The starting design is a 94-residue minibinder aimed at a putative thioredoxin from Pseudomonadota.

Target: MKSVLYLIVSVLLLACADQQGAQPPSRLEELRGHWVVINYWAQWCKPCIEEIPELNALDRTYDQVTVLGVNFDGATGQELAQQQQQLGVAFATLEADPSEDLGIPRPVVLPTTLIVSPDGELTQTLVGPQTLESLALATRQTTGGNTE

Starting design: GEEVYEFDELSDELKELAKEALKEFREEVKEFLKQFNIPPSVKNFMVPGLAVIEDKNGNKFLLKLFAEVEPDPDYPGYYVPVGVGIRRIVKLPQ

Computed backbone of the complex, before any changes:
């Protein structure tokens, strides 16, 4: 008989959908006026785990910045809460993936961090672990040294 | 739910197919990294993947894979997979 290997590398994008419209306000719409930092993470992702303290610090330090997580594996409820506790995640996590609302394909590498302006526009997509300094700069909480 | 397996619970046939899937995934990640525009300052990141394997009886299993990726020490600005693994094995319904 035959044994069959089907390899599917989920690094592809998808069809976009036009989802702007008269839907109920999303969590992102409720945060207009704030910089929103959306961090995709998973418990098996070592560099995600290493950056969590930097994201916690960002969320705590700047009143105009809100950090939101997205669990790449789709964990919700008690499972999500247990992962957050184990990894020390101190910021809220979205249960719905916001990539479609932002007009981009779902991120395909981890960690991926999306920077959303107070006007609701995606201004940066950052791949790999970030620091408090890089995130503060990306959310315009500090200046990058125009004079340097 | 899901009917989850550990690697050691797989038949010898399925273990060999899973090892082949990891080798192919590593090569596909190499190709992905050539096309993915990654800033040179990125230290390391992970690439998830999926594979389906099927034994001779038609039983299918979903492999949830990952690759560990780091900067290529020989070619600044480029990235290479330095490890691959299976994070979950799920038997698919008939």
């Amino acid at each position: 008989m035959k044994s069959v290997l089907y390899l599917i590398v989920s690094v592809l994008l998808l069809a976009c959908a036009d989802q702007q419209g008269a839907q109920p306000p999303s969590r992102l719409e409720e945060l207009r006026g704030h910089w929103v930092v959306i961090n995709y993470w998973a418990q098996w992702c070592k560099p995600c785990i290493e950056e969590i303290p930097e994201l916690n610090a960002l969320d705590r330090t700047y009143d105009q910045v809100t950090v939101l997580g997205v669990n790449f594996d789709g964990a919700t409820g008690q499972e999500l809460a247990q992962q957050q506790q184990q990894l020390g995640v101190a910021f809220a996590t979205l249960e719905a993936d916001p990539s479609e609302d932002l007009g981009i394909p779902r991120p395909v590498v981890l960690p991926t961090t999306l920077i959303v302006s107070p006007d609701g526009e995606l201004t940066q997509t950052l791949v790999g672990p970030q620091t408090l300094e890089s995130l503060a700069l990306a959310t315009r909480q500090t200046t990058g040294g125009n004079t340097e | 739910g899901e009917e989850v397996y550990e690697f050691d619970e797989l038949s010898d046939e399925l273990k060999e197919l899973a090892k082949e899937a990891l080798k192919e995934f590593r090569e596909e990640v190499k190709e992905f990294l050539k096309q993915f525009n990654i800033p040179p300052s990125v230290k390391n990141f992970m690439v998830p993947g999926l594979a389906v394997i099927e034994d001779k009886n038609g039983n299918k299993f979903l492999l949830k894979l990952f690759a560990e990726v780091e900067p290529d020490p020989d070619y600044p600005g480029y990235y290479v997979p330095v490890g691959v693994g299976i994070r979950r094995i799920v038997k698919l319904p008939q």

The binder's second strand lies across the site. Its M46 rests against target W44, C45 and P47 and forms a backbone hydrogen bond with target L110. Binder F32, F36, V42 and F45 cover a hydrophobic patch made of target V108, V109 and V127, while binder P48, F66 and R87 gather around target W44. The binder's first helix and part of its second strand also meet the target's N-terminal segment.

Nothing here was measured: every structure and outcome is a computational prediction. Replacements are always in the binder, and each mutant is built on and compared with the template, the best design so far.

## Mutant 1

Q: Binder F45, in the second strand, lies against target V109 and V127. How would F45Y change engagement with the target?

A: It is predicted to weaken engagement greatly, and no reliable pose emerges. Tyrosine adds a hydroxyl, which may be costly to bury beside valines that cannot hydrogen-bond through their side chains.

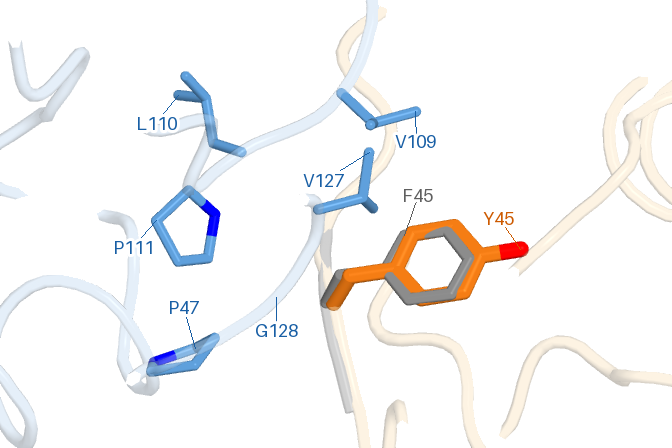
F45Y near target V109 and V127, with the old side chain gray, the new one orange and target residues blue. Each close-up shows one of several predicted models, with close polar atoms joined by dashes; the description keeps to bonds found in a majority of the models.

## Mutant 2

Q: Binder V52, in the same strand, touches target Y6 and shares a backbone hydrogen bond with it. Does the V52S mutant hold the target more tightly?

A: Seemingly yes, by prediction, and it becomes the template. The pose shifts, S52 only grazes target V4, and binder E13 and E28 lose their contacts with target S3 and V9. These losses do not explain the gain, but suggest that the N-terminal contacts are dispensable.

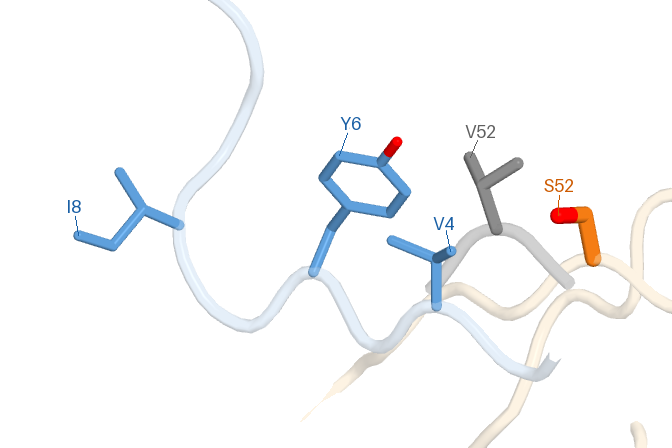
V52S beside target V4, Y6 and I8.

## Mutant 3

Q: Binder E13, in the first helix, grazes target M1, and loop residue K56 rests on it. Strand residues A51 and L65 have no steady target contact. Suppose E13Q+A51M+K56R+L65W were introduced. What would happen to binding?

A: It would probably weaken sharply. The predicted pose moves, and none of the new residues holds a target contact. The bulkier M51 and W65 might disturb the binder's own packing, but no single replacement can be blamed.

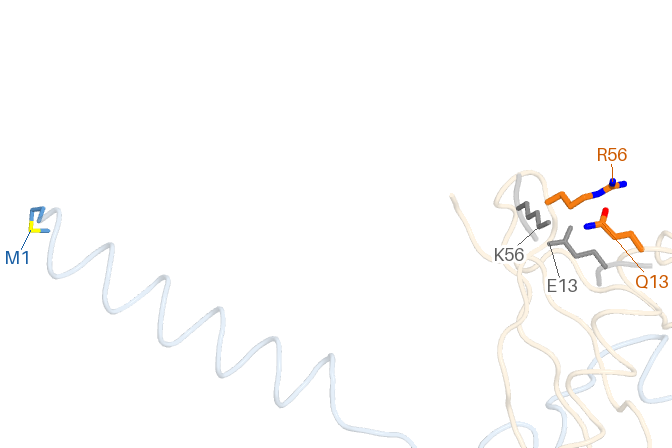
K56R and E13Q with target M1.

## Mutant 4

Q: Binder F66, in the third strand, leans on target W44. How would F66L change engagement?

A: Modelled engagement weakens. L66 still reaches W44, but the pose shifts and binder R88 loses a salt bridge to target E79. Leucine probably offers the tryptophan less surface than a flat aromatic ring does.

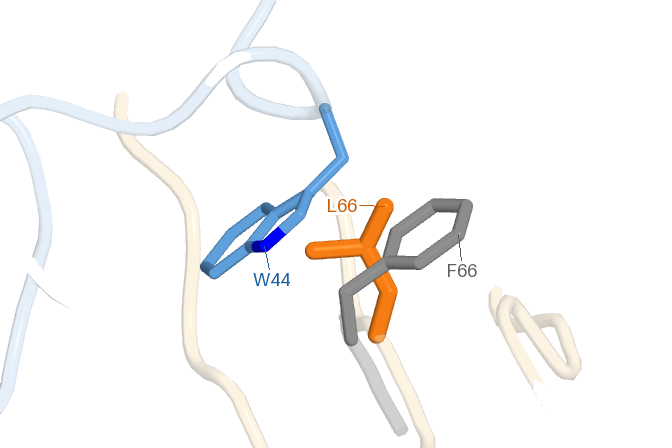
F66L next to target W44.

## Mutant 5

Q: Binder E28, in the first helix, only brushes target L7. Does the E28A mutant hold on more tightly?

A: Seemingly not; its predicted grip stays similar, and the template is unchanged. A28 settles against L7, so the glutamate's charge and length appear to contribute little.

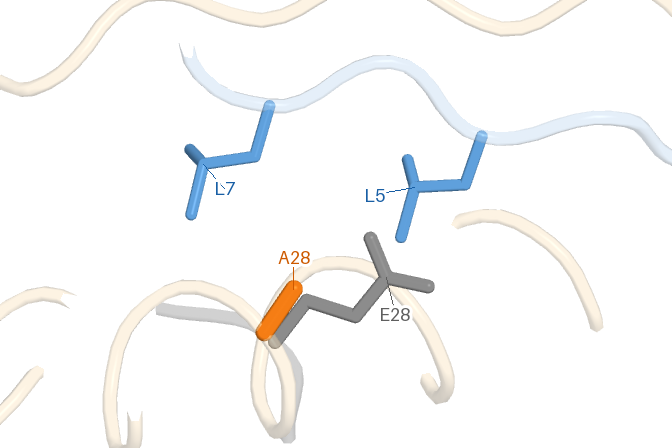
E28A near target L5 and L7.

## Mutant 6

Q: Binder helix residues E24 and E28 skim target L5 and L7, respectively. In the strands, N44 touches target P47 and E68 has no steady contact. Suppose E24L+E28R+N44L+E68L were introduced. What would happen to binding?

A: It would probably weaken severely, as no dependable pose is predicted. The set removes acidic groups and puts leucines near the target's charged K46 and E50. Either change could be unfavorable, but their effects cannot be separated.

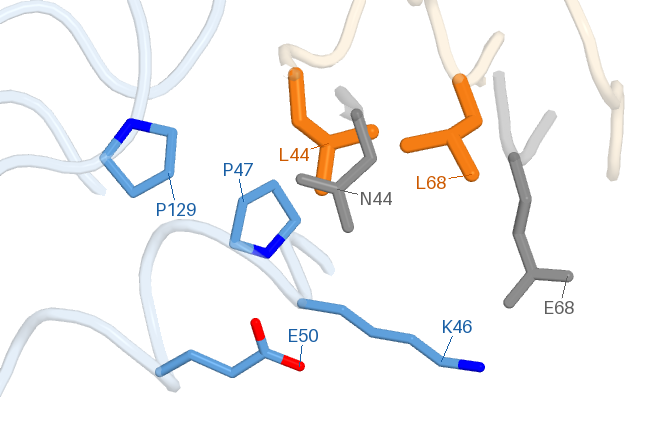
N44L and E68L near target K46, P47 and E50.

## Mutant 7

Q: Binder R87, in the fourth strand, lies on target W44 and forms a salt bridge with target D73. How would R87Y change engagement?

A: It is predicted to strengthen engagement greatly, and this mutant becomes the template. Y87 sits against both W44 and D73 and hydrogen-bonds to D73. Tyrosine likely suits this mixed surface by supplying a rigid ring for the tryptophan and a hydroxyl for the aspartate.

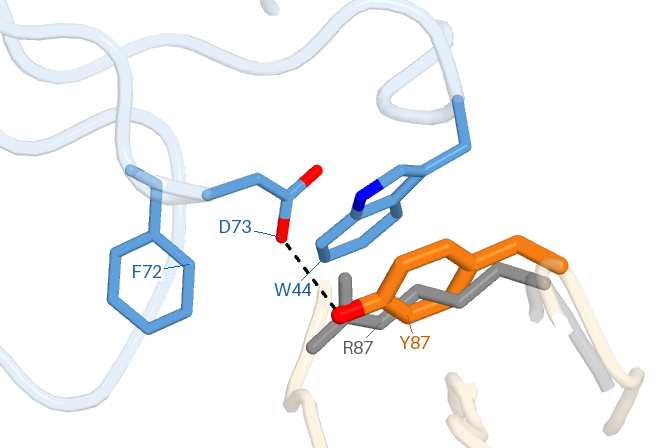
R87Y with target W44, F72 and D73.

## Mutant 8

Q: Binder loop residue F36 touches target V109, while nearby I38 has no steady contact. Binder F45 covers target V109 and V127, and R88, in the fourth strand, pairs with target E79. Does F36L+I38L+F45G+R88A hold on more tightly?

A: Seemingly not; its computed grip loosens greatly. L36, L38 and G45 only skim the hydrophobic patch, and the salt bridge disappears. Binder P39 gains contact with target V127, but F32 leaves target V109 and Y87 no longer nestles against target D73. Stripping aromatic rings from the patch is a plausible cause, though not an isolated one.

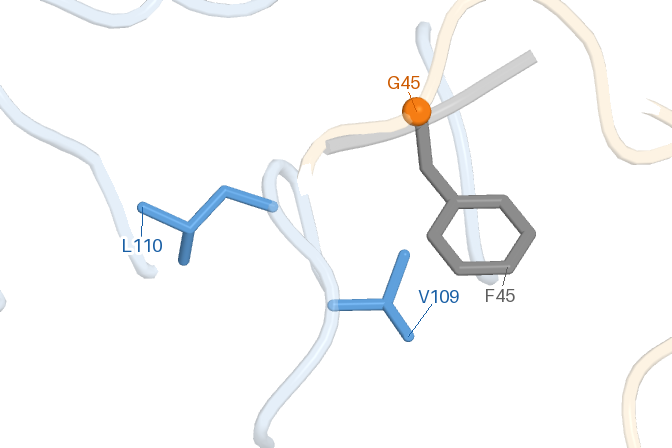
F45G beside target V109 and L110.

## Mutant 9

Q: Binder V42, in a loop, rests on target V127. Suppose V42L were introduced. What would happen to binding?

A: It would probably weaken. The predicted pose shifts and L42 has no steady target contact. Leucine is also hydrophobic, so its longer, differently branched shape is the likely problem.

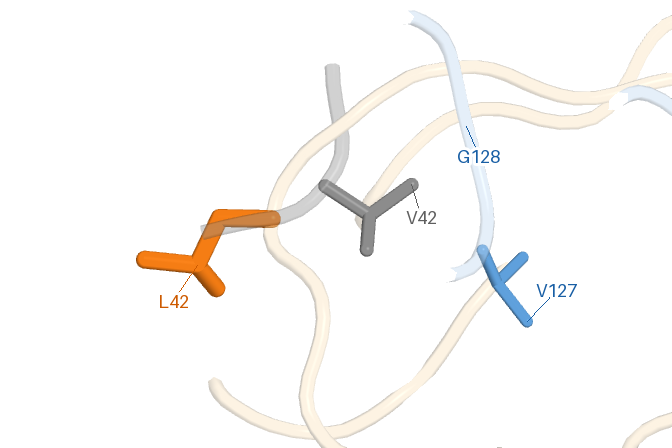
V42L near target V127 and G128.

## Mutant 10

Q: Binder F66 still contacts target W44, in a template that now carries Y87. How would F66L change engagement here?

A: Predicted engagement weakens again, although L66 keeps the contact. The same result on both templates supports a preference for an aromatic ring beside this tryptophan.

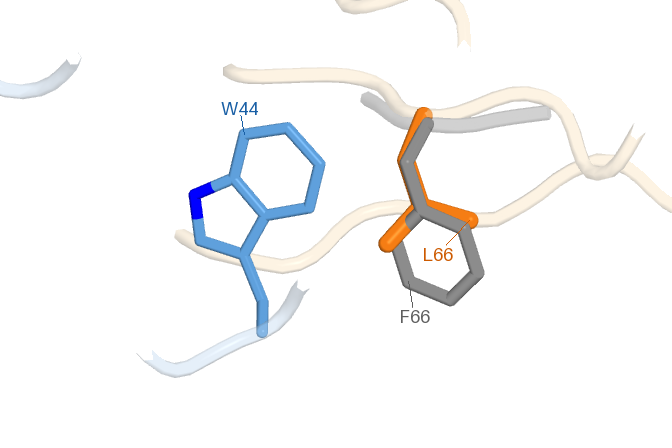
F66L and target W44.

## Mutant 11

Q: Binder F32, in the first helix, lies on target V108 and V109. Binder V42 meets target V127, F45 spans target V109 and V127, and R88 pairs with target E79. Does F32L+V42I+F45I+R88T hold on more tightly?

A: Seemingly not; its modelled grip is far looser. L32 keeps only V108, I45 keeps only V109, I42 moves to target G128, and T88 loses the salt bridge. New contacts from binder F36 to target V108 and binder V47 to target V109 do not compensate. Poorer coverage of V127 may contribute, though the replacements act together.

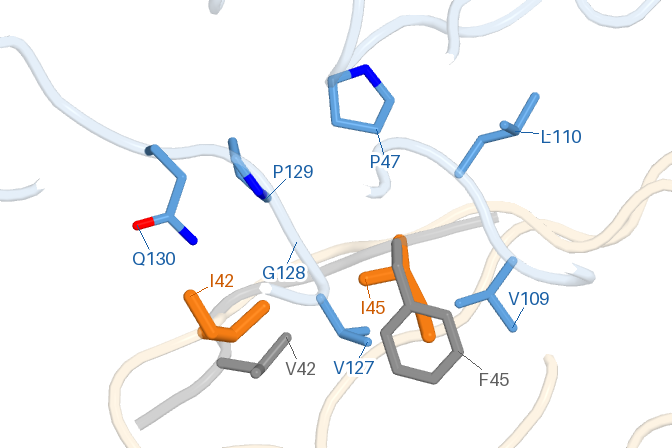
F45I and V42I near target V109, V127 and G128.

## Mutant 12

Q: Binder F45 sits on target V109 and V127 in the present template too. Suppose F45Y were introduced here. What would happen to binding?

A: It would probably weaken. This time the prediction places Y45 against both valines, and binder I38 also reaches V127. The contacts alone do not explain the decline, but both results fit a hydroxyl being unwelcome in a nonpolar spot.

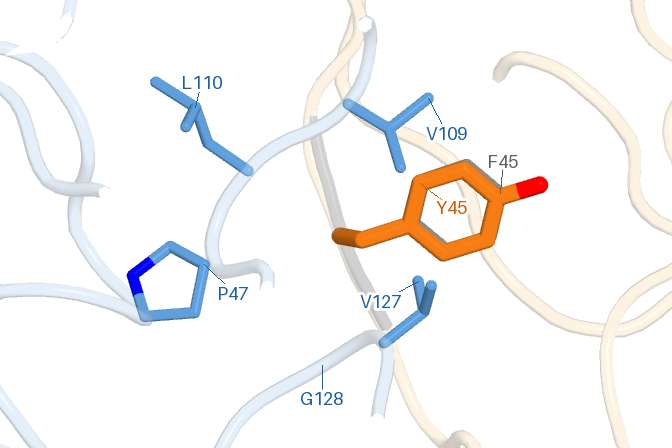
F45Y with target V109, L110 and V127.

## Mutant 13

Q: Binder V47, in the second strand, lightly touches target V108 and V109. How would V47M change engagement?

A: It is expected to weaken engagement. M47 makes fuller contact with V109, but the pose shifts and binder F32 and F36 both lose that residue. The longer side chain seems to displace its aromatic neighbors.

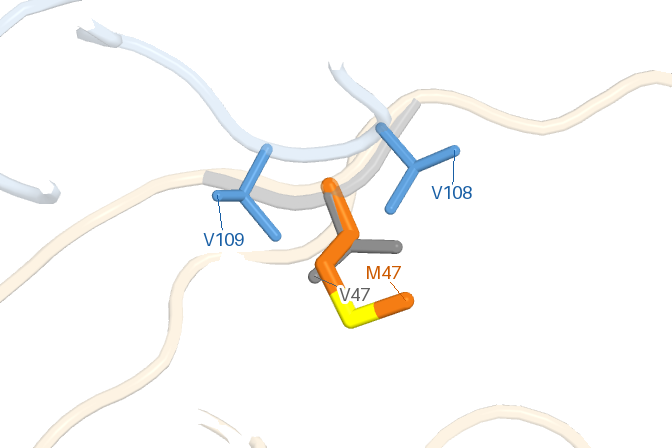
V47M beside target V108 and V109.

## Mutant 14

Q: Binder Y87 lies against target W44 and D73 and hydrogen-bonds to D73. Does the Y87Q mutant hold on more tightly?

A: Seemingly not; its predicted grip loosens. The pose shifts, and Q87 retains W44 but loses D73. Glutamine can donate hydrogen bonds, yet apparently lacks the reach or rigidity to place one here.

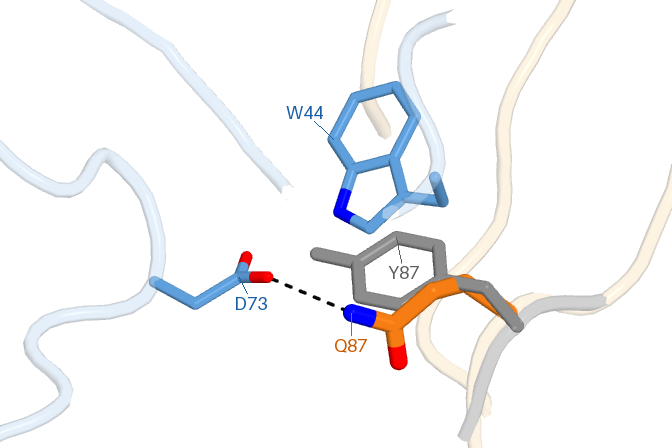
Y87Q with target W44 and D73.

## Mutant 15

Q: Binder V42 touches target V127, and F45 touches target V109 and V127. Binder M46 lies over target W44, C45 and P47, with its backbone bonded to target L110, while P48 meets target W44 and F72. Suppose V42Q+F45N+M46E+P48W were introduced. What would happen to binding?

A: It would probably weaken drastically, with no credible pose predicted. Polar or charged groups replace hydrophobic ones at the center of the interface, and a bulky tryptophan replaces a compact proline. Any of these could spoil the fit.

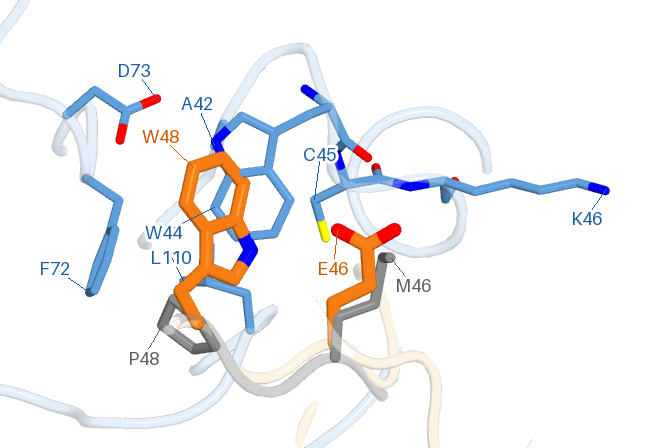
P48W and M46E near target W44, C45, F72 and L110.

## Mutant 16

Q: Binder F32 covers target V108 and V109 from the first helix. How would F32Y change engagement?

A: Computed engagement weakens, and Y32 only brushes the valines. As at binder position 45, an added hydroxyl seems poorly suited to this greasy surface.

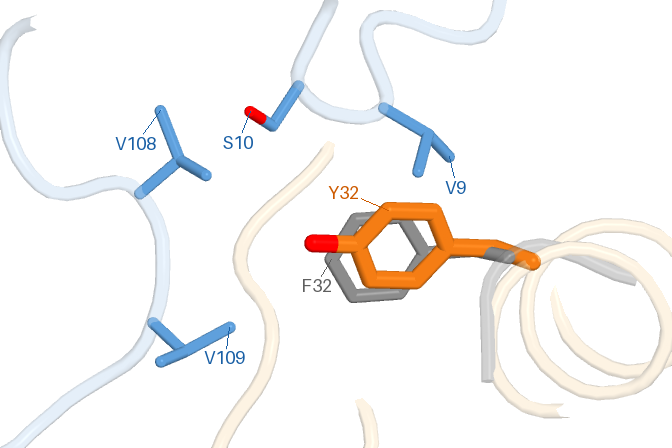
F32Y near target V108 and V109.

## Mutant 17

Q: Binder Y87 spans target W44 and D73, hydrogen-bonding to the latter. Does the Y87L mutant hold on more tightly?

A: Seemingly not; its predicted grip slackens. L87 touches W44 but offers nothing to D73. Taken with arginine and glutamine, this suggests that the position benefits from a ring and a hydrogen-bond donor together.

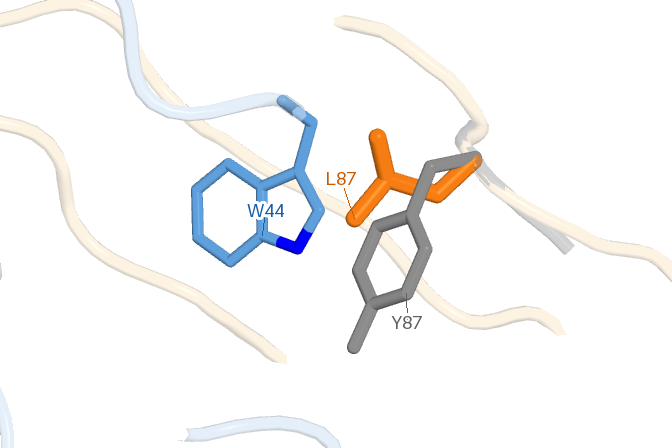
Y87L beside target W44.

## Mutant 18

Q: Binder loop residues I38 and G58 and strand residues S52 and P71 have no steady target contact. Suppose I38V+S52V+G58P+P71K were introduced. What would happen to binding?

A: It would likely improve, according to the prediction, and this mutant becomes the template. None of the new residues makes steady contact, so the interface does not explain the gain. Proline might stiffen a loop and valine favors strands, but no replacement can be credited alone. Valine also returns to position 52, so the earlier gain shows no general preference for serine.

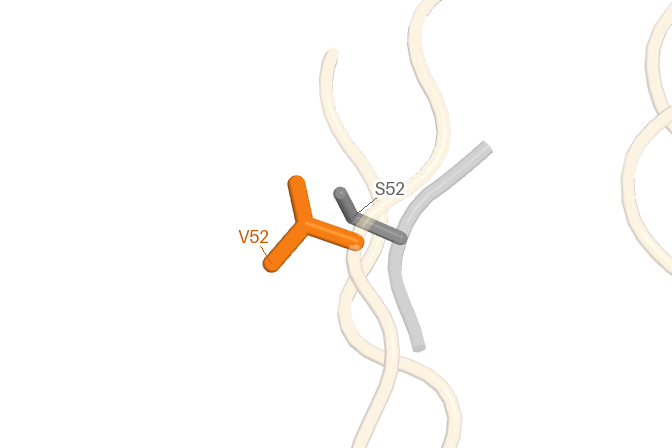
S52V, with no target residue close enough to be drawn.

## The resulting design

The best design overall is mutant 18, which is predicted to bind far better than the start. It carries I38V+G58P+P71K+R87Y, and its interface is modelled with confidence.

Final design: GEEVYEFDELSDELKELAKEALKEFREEVKEFLKQFNVPPSVKNFMVPGLAVIEDKNPNKFLLKLFAEVEKDPDYPGYYVPVGVGIYRIVKLPQ

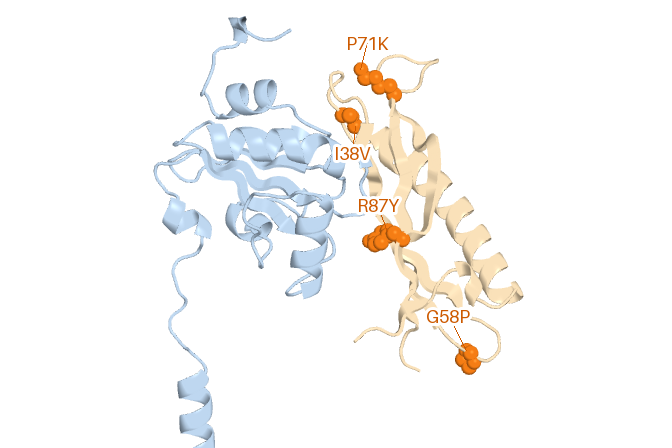
The whole final complex, with the target pale blue, the binder pale orange and side chains that differ from the start as orange spheres.

## What this target wants

The predictions favor nonpolar cover for target V108, V109 and V127: phenylalanine at binder positions 32 and 45, with compact valines at 42 and 47. Binder F36 shares this patch, though it was never changed alone.

Around target W44, they favor phenylalanine at binder position 66 and tyrosine at 87, whose hydrogen bond to target D73 accompanies the largest predicted gain from a single replacement. Binder M46 and P48 complete this surface, with the M46 backbone bonded to target L110. Keeping both is prudent, although they were replaced only within a group.

The predictions disfavor hydroxyls on the rings at binder positions 32 and 45, longer side chains at 42 and 47, and giving up the aromatic ring at 66 or 87. Contacts with the target's N-terminal segment appear optional, as the final interface does without them.